Binder design against a universal stress protein

This site, on a universal stress protein from an unclassified Adlercreutzia, posed a mixed chemical problem: covering nonpolar side chains on helices, strands and a long loop while accommodating the charges among them. All structures and binding effects here were computed, not measured.

Target sequence: MLYKKILVPFDGSDPAKNALTVAKKMIADDAEATLCVLSVVPANAIAAELESPTNPVAGTPLLFPDVDSYERVIANAKTRAEERLREGVGDALDGASFDVRFCVTIAGKTAEGIVDFAEEQQAEIIVMGRRGLGALRGMLGSVSYAVLHEADIPVLTVK

Starting binder, a 91-residue minibinder: NKEIKERIKEIKEVILINSLLFKRQKKKIKEAIKKKKKEKEEEEIEEEEKEEIQEEIEQLKDQLIKLIKRAIKKEAKFKQKLEEEEEKLKQ

Predicted structure:
């Protein structure tokens, strides 16, 4: 049975690039399939961008952003993340006969973002690197470990 | 309906980020208060300096109270907007 909706979380690491290659091979020339390449933006990074640059000092007013500020920073973060995602993928998916989608989601925890996105998009399998950019050599990454425990669909980890 | 679901997701993202921003600012104020309390209790501090530090502590406590009140109000406003969008899905 061929999978028709495949999700590949991508952080630019060598294992993530290998995962992308494996997913491409799994789909082969199936024009009915969709490959979603996903970047997860940490919500805390956006909160840090919105945060006042100064430490609290007595008498200094605290800034609490308006709605437009939230929307603008979120939109900019998503745009930058998609640009980095496309650059990181490069030509790896050139010549694909199937539908390729570059997706960005915001989450508090990366693994939760991956699993929630998979559910929202009705992905049939997650194909991901066994470790990410920051993982120690030879260790299962914290994100892949959490996805393996939380996902209700097949998860394929790629070295 | 997809357009409404996407707007709901965007509002949930704002709620999440607003909560994290509040937690970050709350932590900074609490740490600033702790630091000022330690400075006040140091042996080399003159009595006039102790009173100035105490005034700073009280101002920081007031800022913390104001931050909490603003955060509750902001979250309620965003949650109300979320409920309005979710009601649209019910038809």
């Amino acid at each position: 049975m061929l999978y028709k909706k495949i999700l590949v979380p991508f952080d630019g690491s060598d294992p993530a690039k290998n995962a992308l290659t494996v997913a491409k091979k799994m789909i082969a020339d199936d024009a009915e399939a969709t490959l979603c390449v996903l970047s997860v933006v940490p919500a805390n990074a956006i909160a840090a961008e919105l945060e006042s640059p100064t430490n609290p000092v007595a008498g200094t007013p605290l800034l609490f952003p308006d709605v437009d500020s939230y929307e603008r920073v979120i939109a900019n973060a998503k745009t930058r993340a998609e640009e980095r995602l496309r650059e990181g993928v490069g030509d790896a998916l050139d010549g694909a006969s199937f539908d390729v989608r570059f997706c960005v989601t915001i989450a508090g925890k990366t693994a939760e973002g991956i699993v929630d996105f998979a559910e929202e998009q009705q992905a049939e399998i997650i194909v991901m690197g066994r470790r990410g950019l920051g993982a120690l050599r030879g260790m299962l990454g914290s994100v892949s470990y959490a996805v393996l425990h939380e996902a209700d669909i097949p998860v394929l980890t790629v070295k | 309906n997809k357009e409404i679901k996407e707007r709901i997701k965007e509002i949930k993202e704002v709620i999440l980020i607003n909560s994290l921003l509040f937690k970050r600012q709350k932590k900074k104020i609490k740490e600033a208060i702790k630091k000022k309390k330690k400075e006040k209790e140091e042996e080399e501090i003159e009595e006039e300096e102790k009173e100035e530090i105490q005034e700073e502590i009280e101002q920081l406590k007031d800022q913390l109270i104001k931050l909490i009140k603003r955060a509750i109000k902001k979250e309620a406003k965003f949650k109300q907007k979320l409920e309005e969008e979710e009601e649209k899905l019910k038809q």

The binder's first helix laid L16, I17, L20 and L21 against the target's surface around A43, A47 and L50, while its second helix met target F64. Each mutant was made from the best design so far, called the reference, and compared with it. Swaps always name binder residues.

The predicted effect of K9Q+Q25N+R70H on binding was neutral. The first helix gave up a salt bridge to target E120 and hydrogen bonds to target T105 and the L63 backbone. H70 lost the bond to the target's L62 backbone but still touched F64. These polar links appeared dispensable, though a new bond from binder K28 to the target's S52 backbone may have compensated.

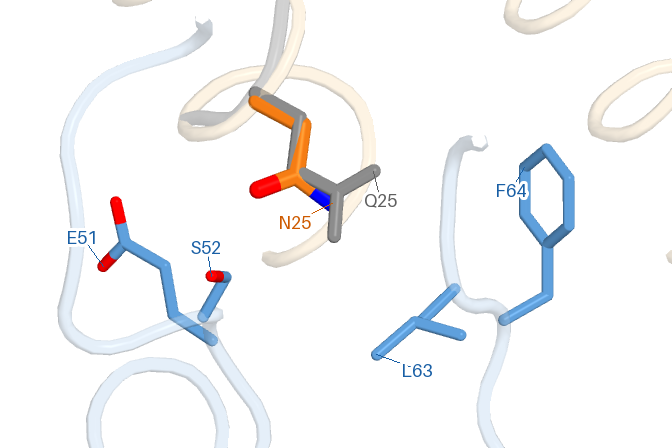
Q25N beside target E51, S52, L63 and F64, with the old side chain gray, the new one orange and target residues blue. Each close-up shows one of several predicted models, with close polar atoms joined by dashes; the text follows the consensus of the predictions, so the two can differ.

Against the target, R24H+E56L+F78Y was predicted to perform worse than the reference. Binder R24 had reached target N44, A47 and A48 and paired with E51, whereas the shorter histidine reached only E51. On the second helix, Y78 largely lost the phenylalanine's packing against target V67 and Y70, and position 56 stayed out of contact. Either loss could have mattered.

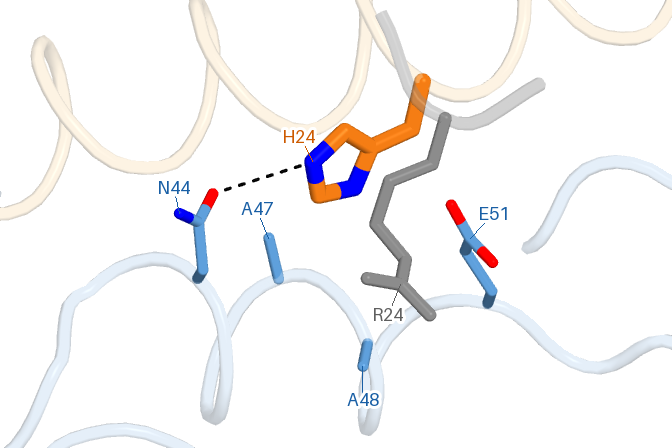
R24H with target N44, A47, A48 and E51.

Modelled binding under L21D+E56Q+R70H was severely impaired, and no reliable pose emerged. Binder L21 had rested on target L50, E51 and P65, where aspartate would put a negative charge against nonpolar groups and another acid. Since R70H had been tolerated earlier and position 56 made no steady contact, L21D was the likeliest cause.

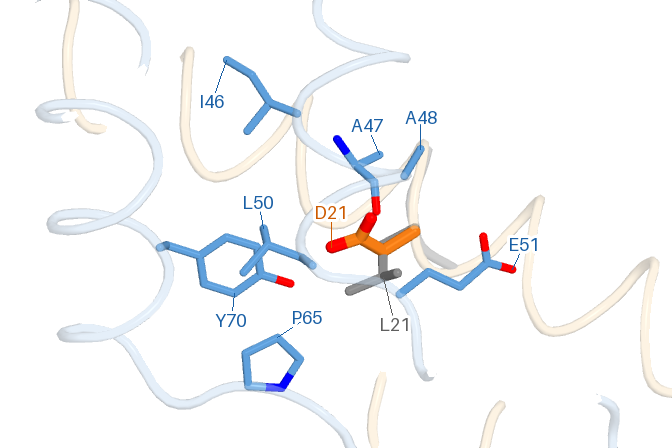
L21D, overlaid on the earlier pose, near target A47, L50, E51 and P65.

L16F+K28S+I29F left the binder a much weaker one in the prediction. Leucine 16 had fitted against target A43 and A107; the bulkier ring touched A43 and G108 instead, and the pose shifted. Binder S28 lost the salt bridge to target E51, and F29 found no partner. Crowding at position 16 was a plausible contributor.

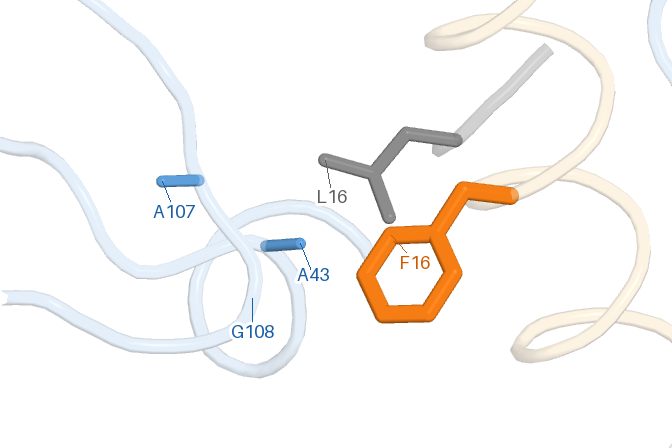
L16F with target A43, A107 and G108.

After E13L+L20N+L21H, the predicted affinity was far lower, with no dependable placement of the binder. The mutant removed the acid that had paired with target K78 and made polar both leucines covering target A43, N44, L50 and P65. Losing that nonpolar face probably cost most.

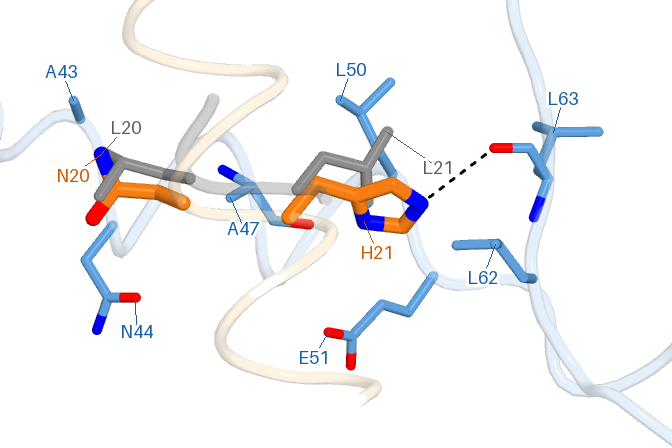
L21H and L20N near target A43, N44, L50 and E51.

The computed effect of E13W+L16F+L67V was a large reduction in binding. Binder W13 packed against target I74, K78 and I106 but could form no salt bridge, and the shorter V67 lost target L62 and F64. Binder F16 again traded target A107 for G108, strengthening the suspicion that a ring fitted poorly there.

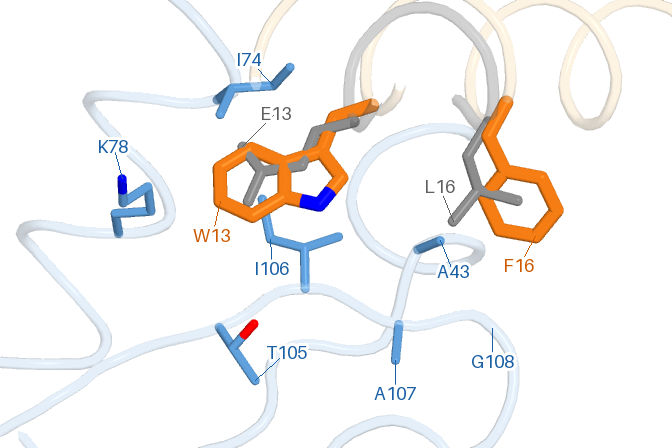
E13W and L16F with target A43, I74, K78, I106, A107 and G108.

E10K+R24E+K28F was predicted to perform worse than the reference. Binder K10 gained a salt bridge to target E71, but both bridges to target E51 disappeared, and E24 brought a like charge near it. The pose shifted, taking binder I17 off target A47 and I74. The new ion pair apparently could not offset these losses.

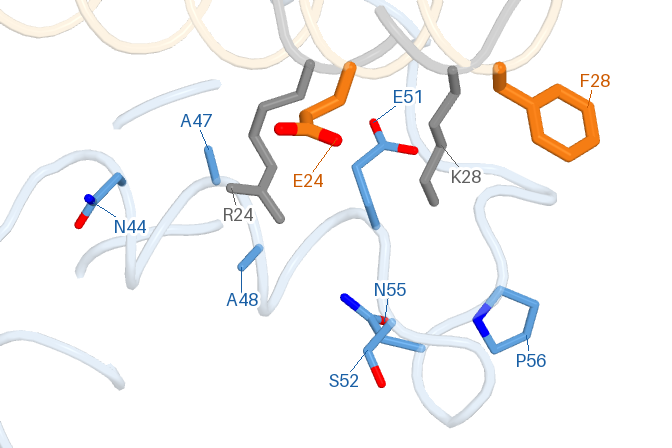
R24E and K28F near target N44, A47, A48 and E51.

Predicted binding under L20P+I29F+Q63E was badly impaired, and the complex could not be modelled with confidence. Binder positions 29 and 63 had only grazed the target's loop. Proline at 20 was the stronger suspect, since it removed a leucine from target A43 and N44 and would tend to kink the first helix.

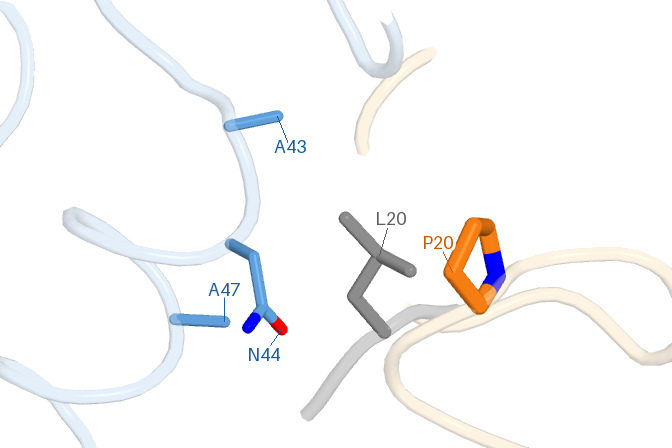
L20P, overlaid on the earlier pose, near target A43, N44 and A47.

K9R+E13D+N18Y left a weaker binder in the model. Binder R9 and D13 kept the salt bridges to target E120 and K78. However, Y18 lost the asparagine's hydrogen bond to target Y70 and its contact with F64, while binder I17 slipped off target A47 and Y70. The large ring may have disturbed neighbouring packing.

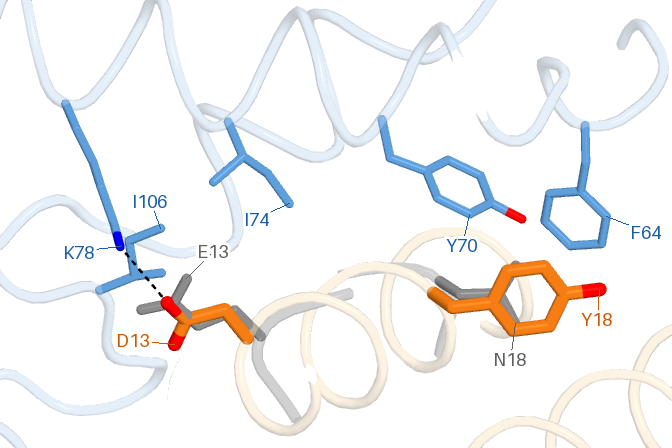
E13D and N18Y with target F64, Y70, I74, K78 and I106.

After E10L+E13Q+A32W, the predicted affinity was higher, and this mutant became the reference. Two binder positions without steady contacts acquired them: L10 packed on target E71 and I74, and W32 on P56 and V57 in the target's long loop region. Binder Q13 kept target I106 but gave up the K78 salt bridge. Added nonpolar coverage probably outweighed that loss, though no swap was tested alone.

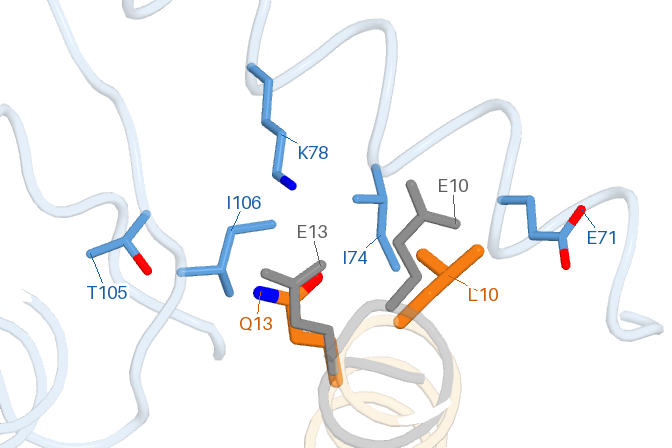
E13Q and E10L with target E71, I74, K78, T105 and I106.

The predicted effect of I17R+E56R+K74D was a steep reduction in binding, without a trustworthy pose. Binder I17 had sat among target A43, I46, A47, Y70 and I74, a poor place to bury a charge. The mutant also replaced the binder lysine that had lain on target F64 and bonded to the P65 backbone, and the glutamate touching V57.

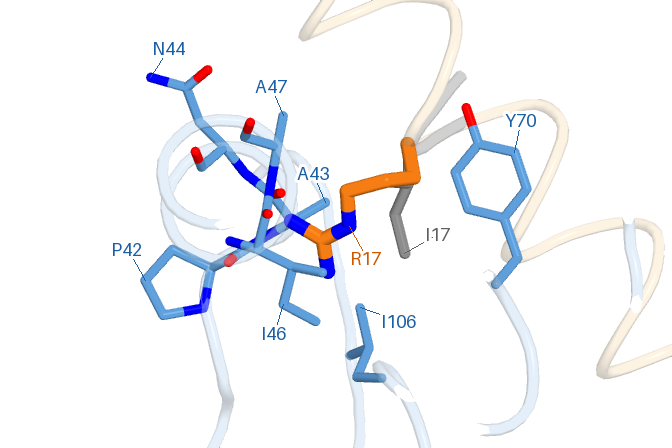
I17R, overlaid on the earlier pose, near target A43, I46, A47 and Y70.

K9L+Q25H+R70K was predicted to perform on par with the reference. Binder L9 lost the salt bridge to target E120, and K70 kept F64 but not the L62 backbone bond. Binder H25 extended its contacts from target L62 to E51, F64 and the L63 backbone. Gains and losses may have cancelled.

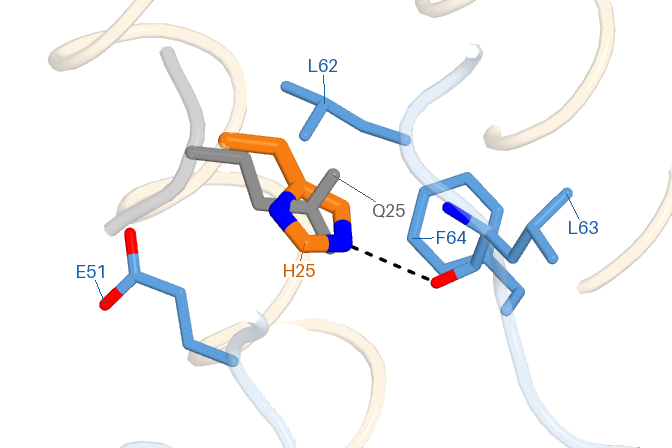
Q25H with target E51, L62, L63 and F64.

Computed binding under K9R+L16H+E56M was impaired. Binder R9 kept target E120 and added a hydrogen bond to T105, while M56 still touched V57. Binder H16, however, left target A43 and A107 for G108, again suggesting that this spot suited leucine better than a ring.

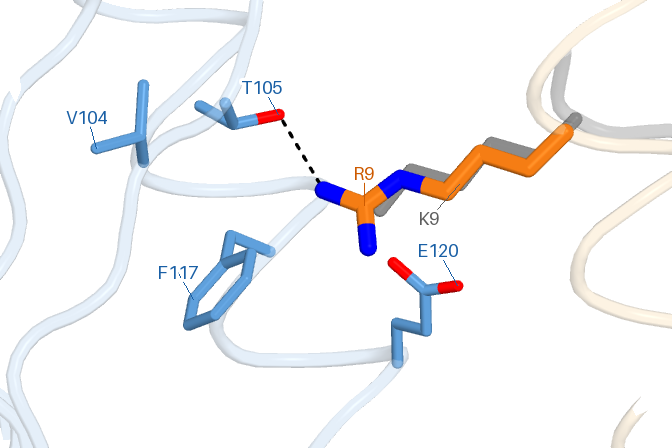
K9R with target V104, T105, F117 and E120.

N18H+R24F+K30E left an equally good binder in the prediction. Binder H18 preserved the hydrogen bond to target Y70, and position 30 made no steady contact either way. Binder F24 lost arginine's polar bonds but covered target N44, A47, A48 and E51, so broad coverage there may have mattered more than positive charge.

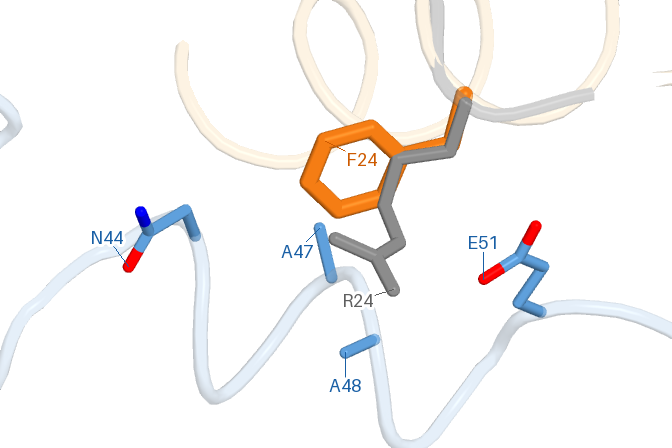
R24F with target N44, A47, A48 and E51.

After Q13R+I17W+A71I, the predicted affinity was far lower. Binder W17 kept the isoleucine's partners and added target F64, but the pose shifted. Binder R13 moved from target I106 to Y70, I71 moved from F64 to L63, and binder L16 lost target A43. The extra bulk seemed to displace the helices rather than fill space.

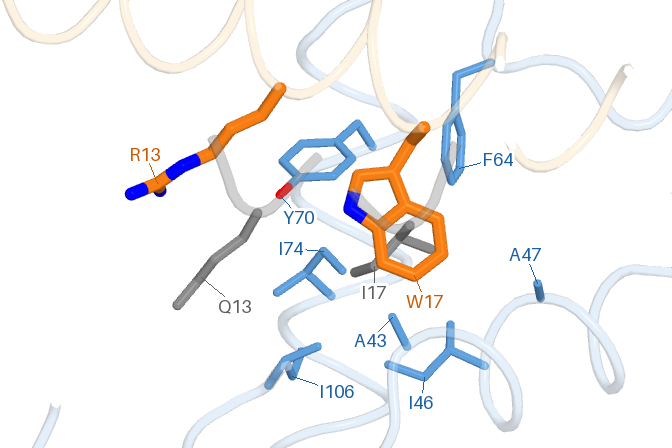
I17W and Q13R with target A43, I46, A47, F64, Y70, I74 and I106.

The modelled effect of L20H+R24L+L67N was a large reduction in binding. Binder H20 still touched target A43 and N44, but with a more polar surface. Binder L24 retained only target A47 and A48, and N67 nearly lost F64. These modest contact changes did not fully explain so large a drop.

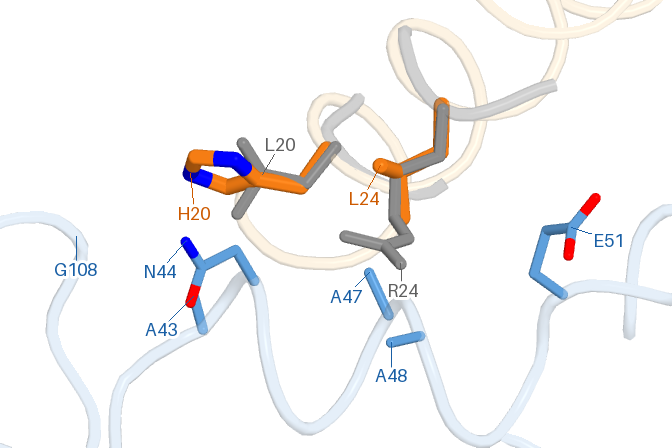
R24L and L20H with target A43, N44, A47, A48, E51 and G108.

Q25R+K28H+E56N was predicted to perform better than the reference and replaced it. Binder K28 had by then only brushed the target, whereas H28 packed on target P53 and P56 and hydrogen-bonded to the T54 backbone. Binder R25 kept target L62 and bonded to the L63 backbone, and N56 stayed on V57. A closer hold on the loop was the likely shared benefit.

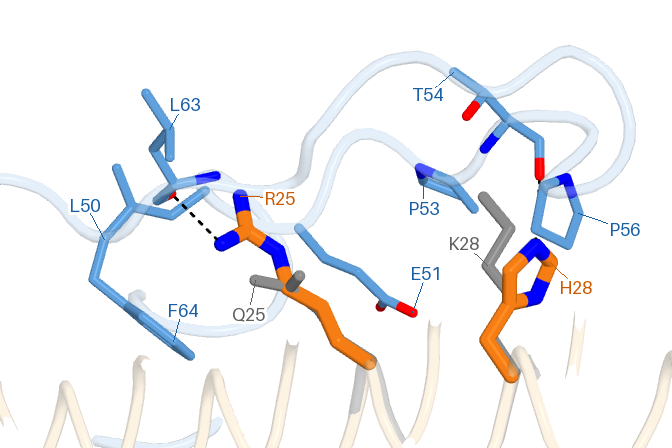
K28H and Q25R with target E51, P53, T54, P56, L63 and F64.

Predicted binding under L10V+N18G+I29Y was impaired. Binder V10 and Y29 kept their target partners, E71 and I74 for the former and P56 for the latter. Glycine at 18 lost the hydrogen bond to target Y70 and may have loosened the helix. The pose shifted, and binder R25 and H28 lost some of their loop contacts.

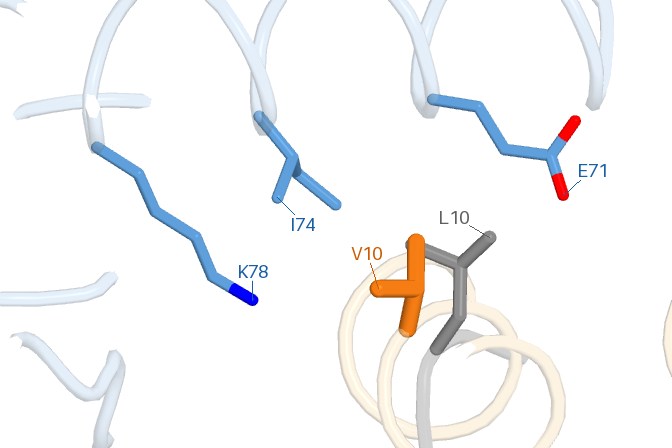
L10V with target E71, I74 and K78.

The best design therefore carried E10L+E13Q+A32W and Q25R+K28H+E56N. It had a confidently modelled interface and was predicted to bind far better than the start.

Final sequence: NKEIKERIKLIKQVILINSLLFKRRKKHIKEWIKKKKKEKEEEEIEEEEKEEIQENIEQLKDQLIKLIKRAIKKEAKFKQKLEEEEEKLKQ

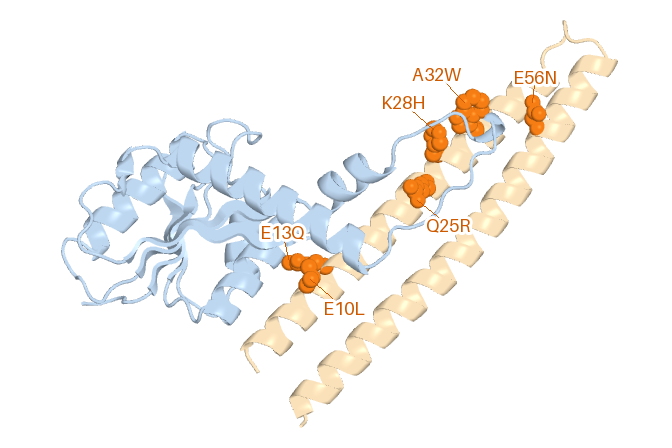
The final complex, with the target pale blue, the binder pale orange and side chains that differ from the start as orange spheres.

The predictions favored an aliphatic core of binder L16, I17, L20 and L21 over target A43, I46, A47, L50, Y70, I74 and A107. Every mutant that put a ring, a charge, a polar group or proline into this core fared worse, although always alongside other swaps. They also favored a modest hydrogen-bonding side chain at binder 18 for target Y70, and arginine or phenylalanine at 24 to span target N44 to E51. On the second helix, they supported keeping binder L67, A71 and K74 around target F64, and binder F78 against target V67 and Y70.

The predicted gains came at the edges, with leucine at binder 10 on target I74, tryptophan at 32 on target P56 and V57, and histidine at 28 and arginine at 25 bonding to the loop backbone. Salt bridges to target K78 and E120 appeared expendable. Overall, the models favored extending coverage outward while avoiding added bulk or charge in the core.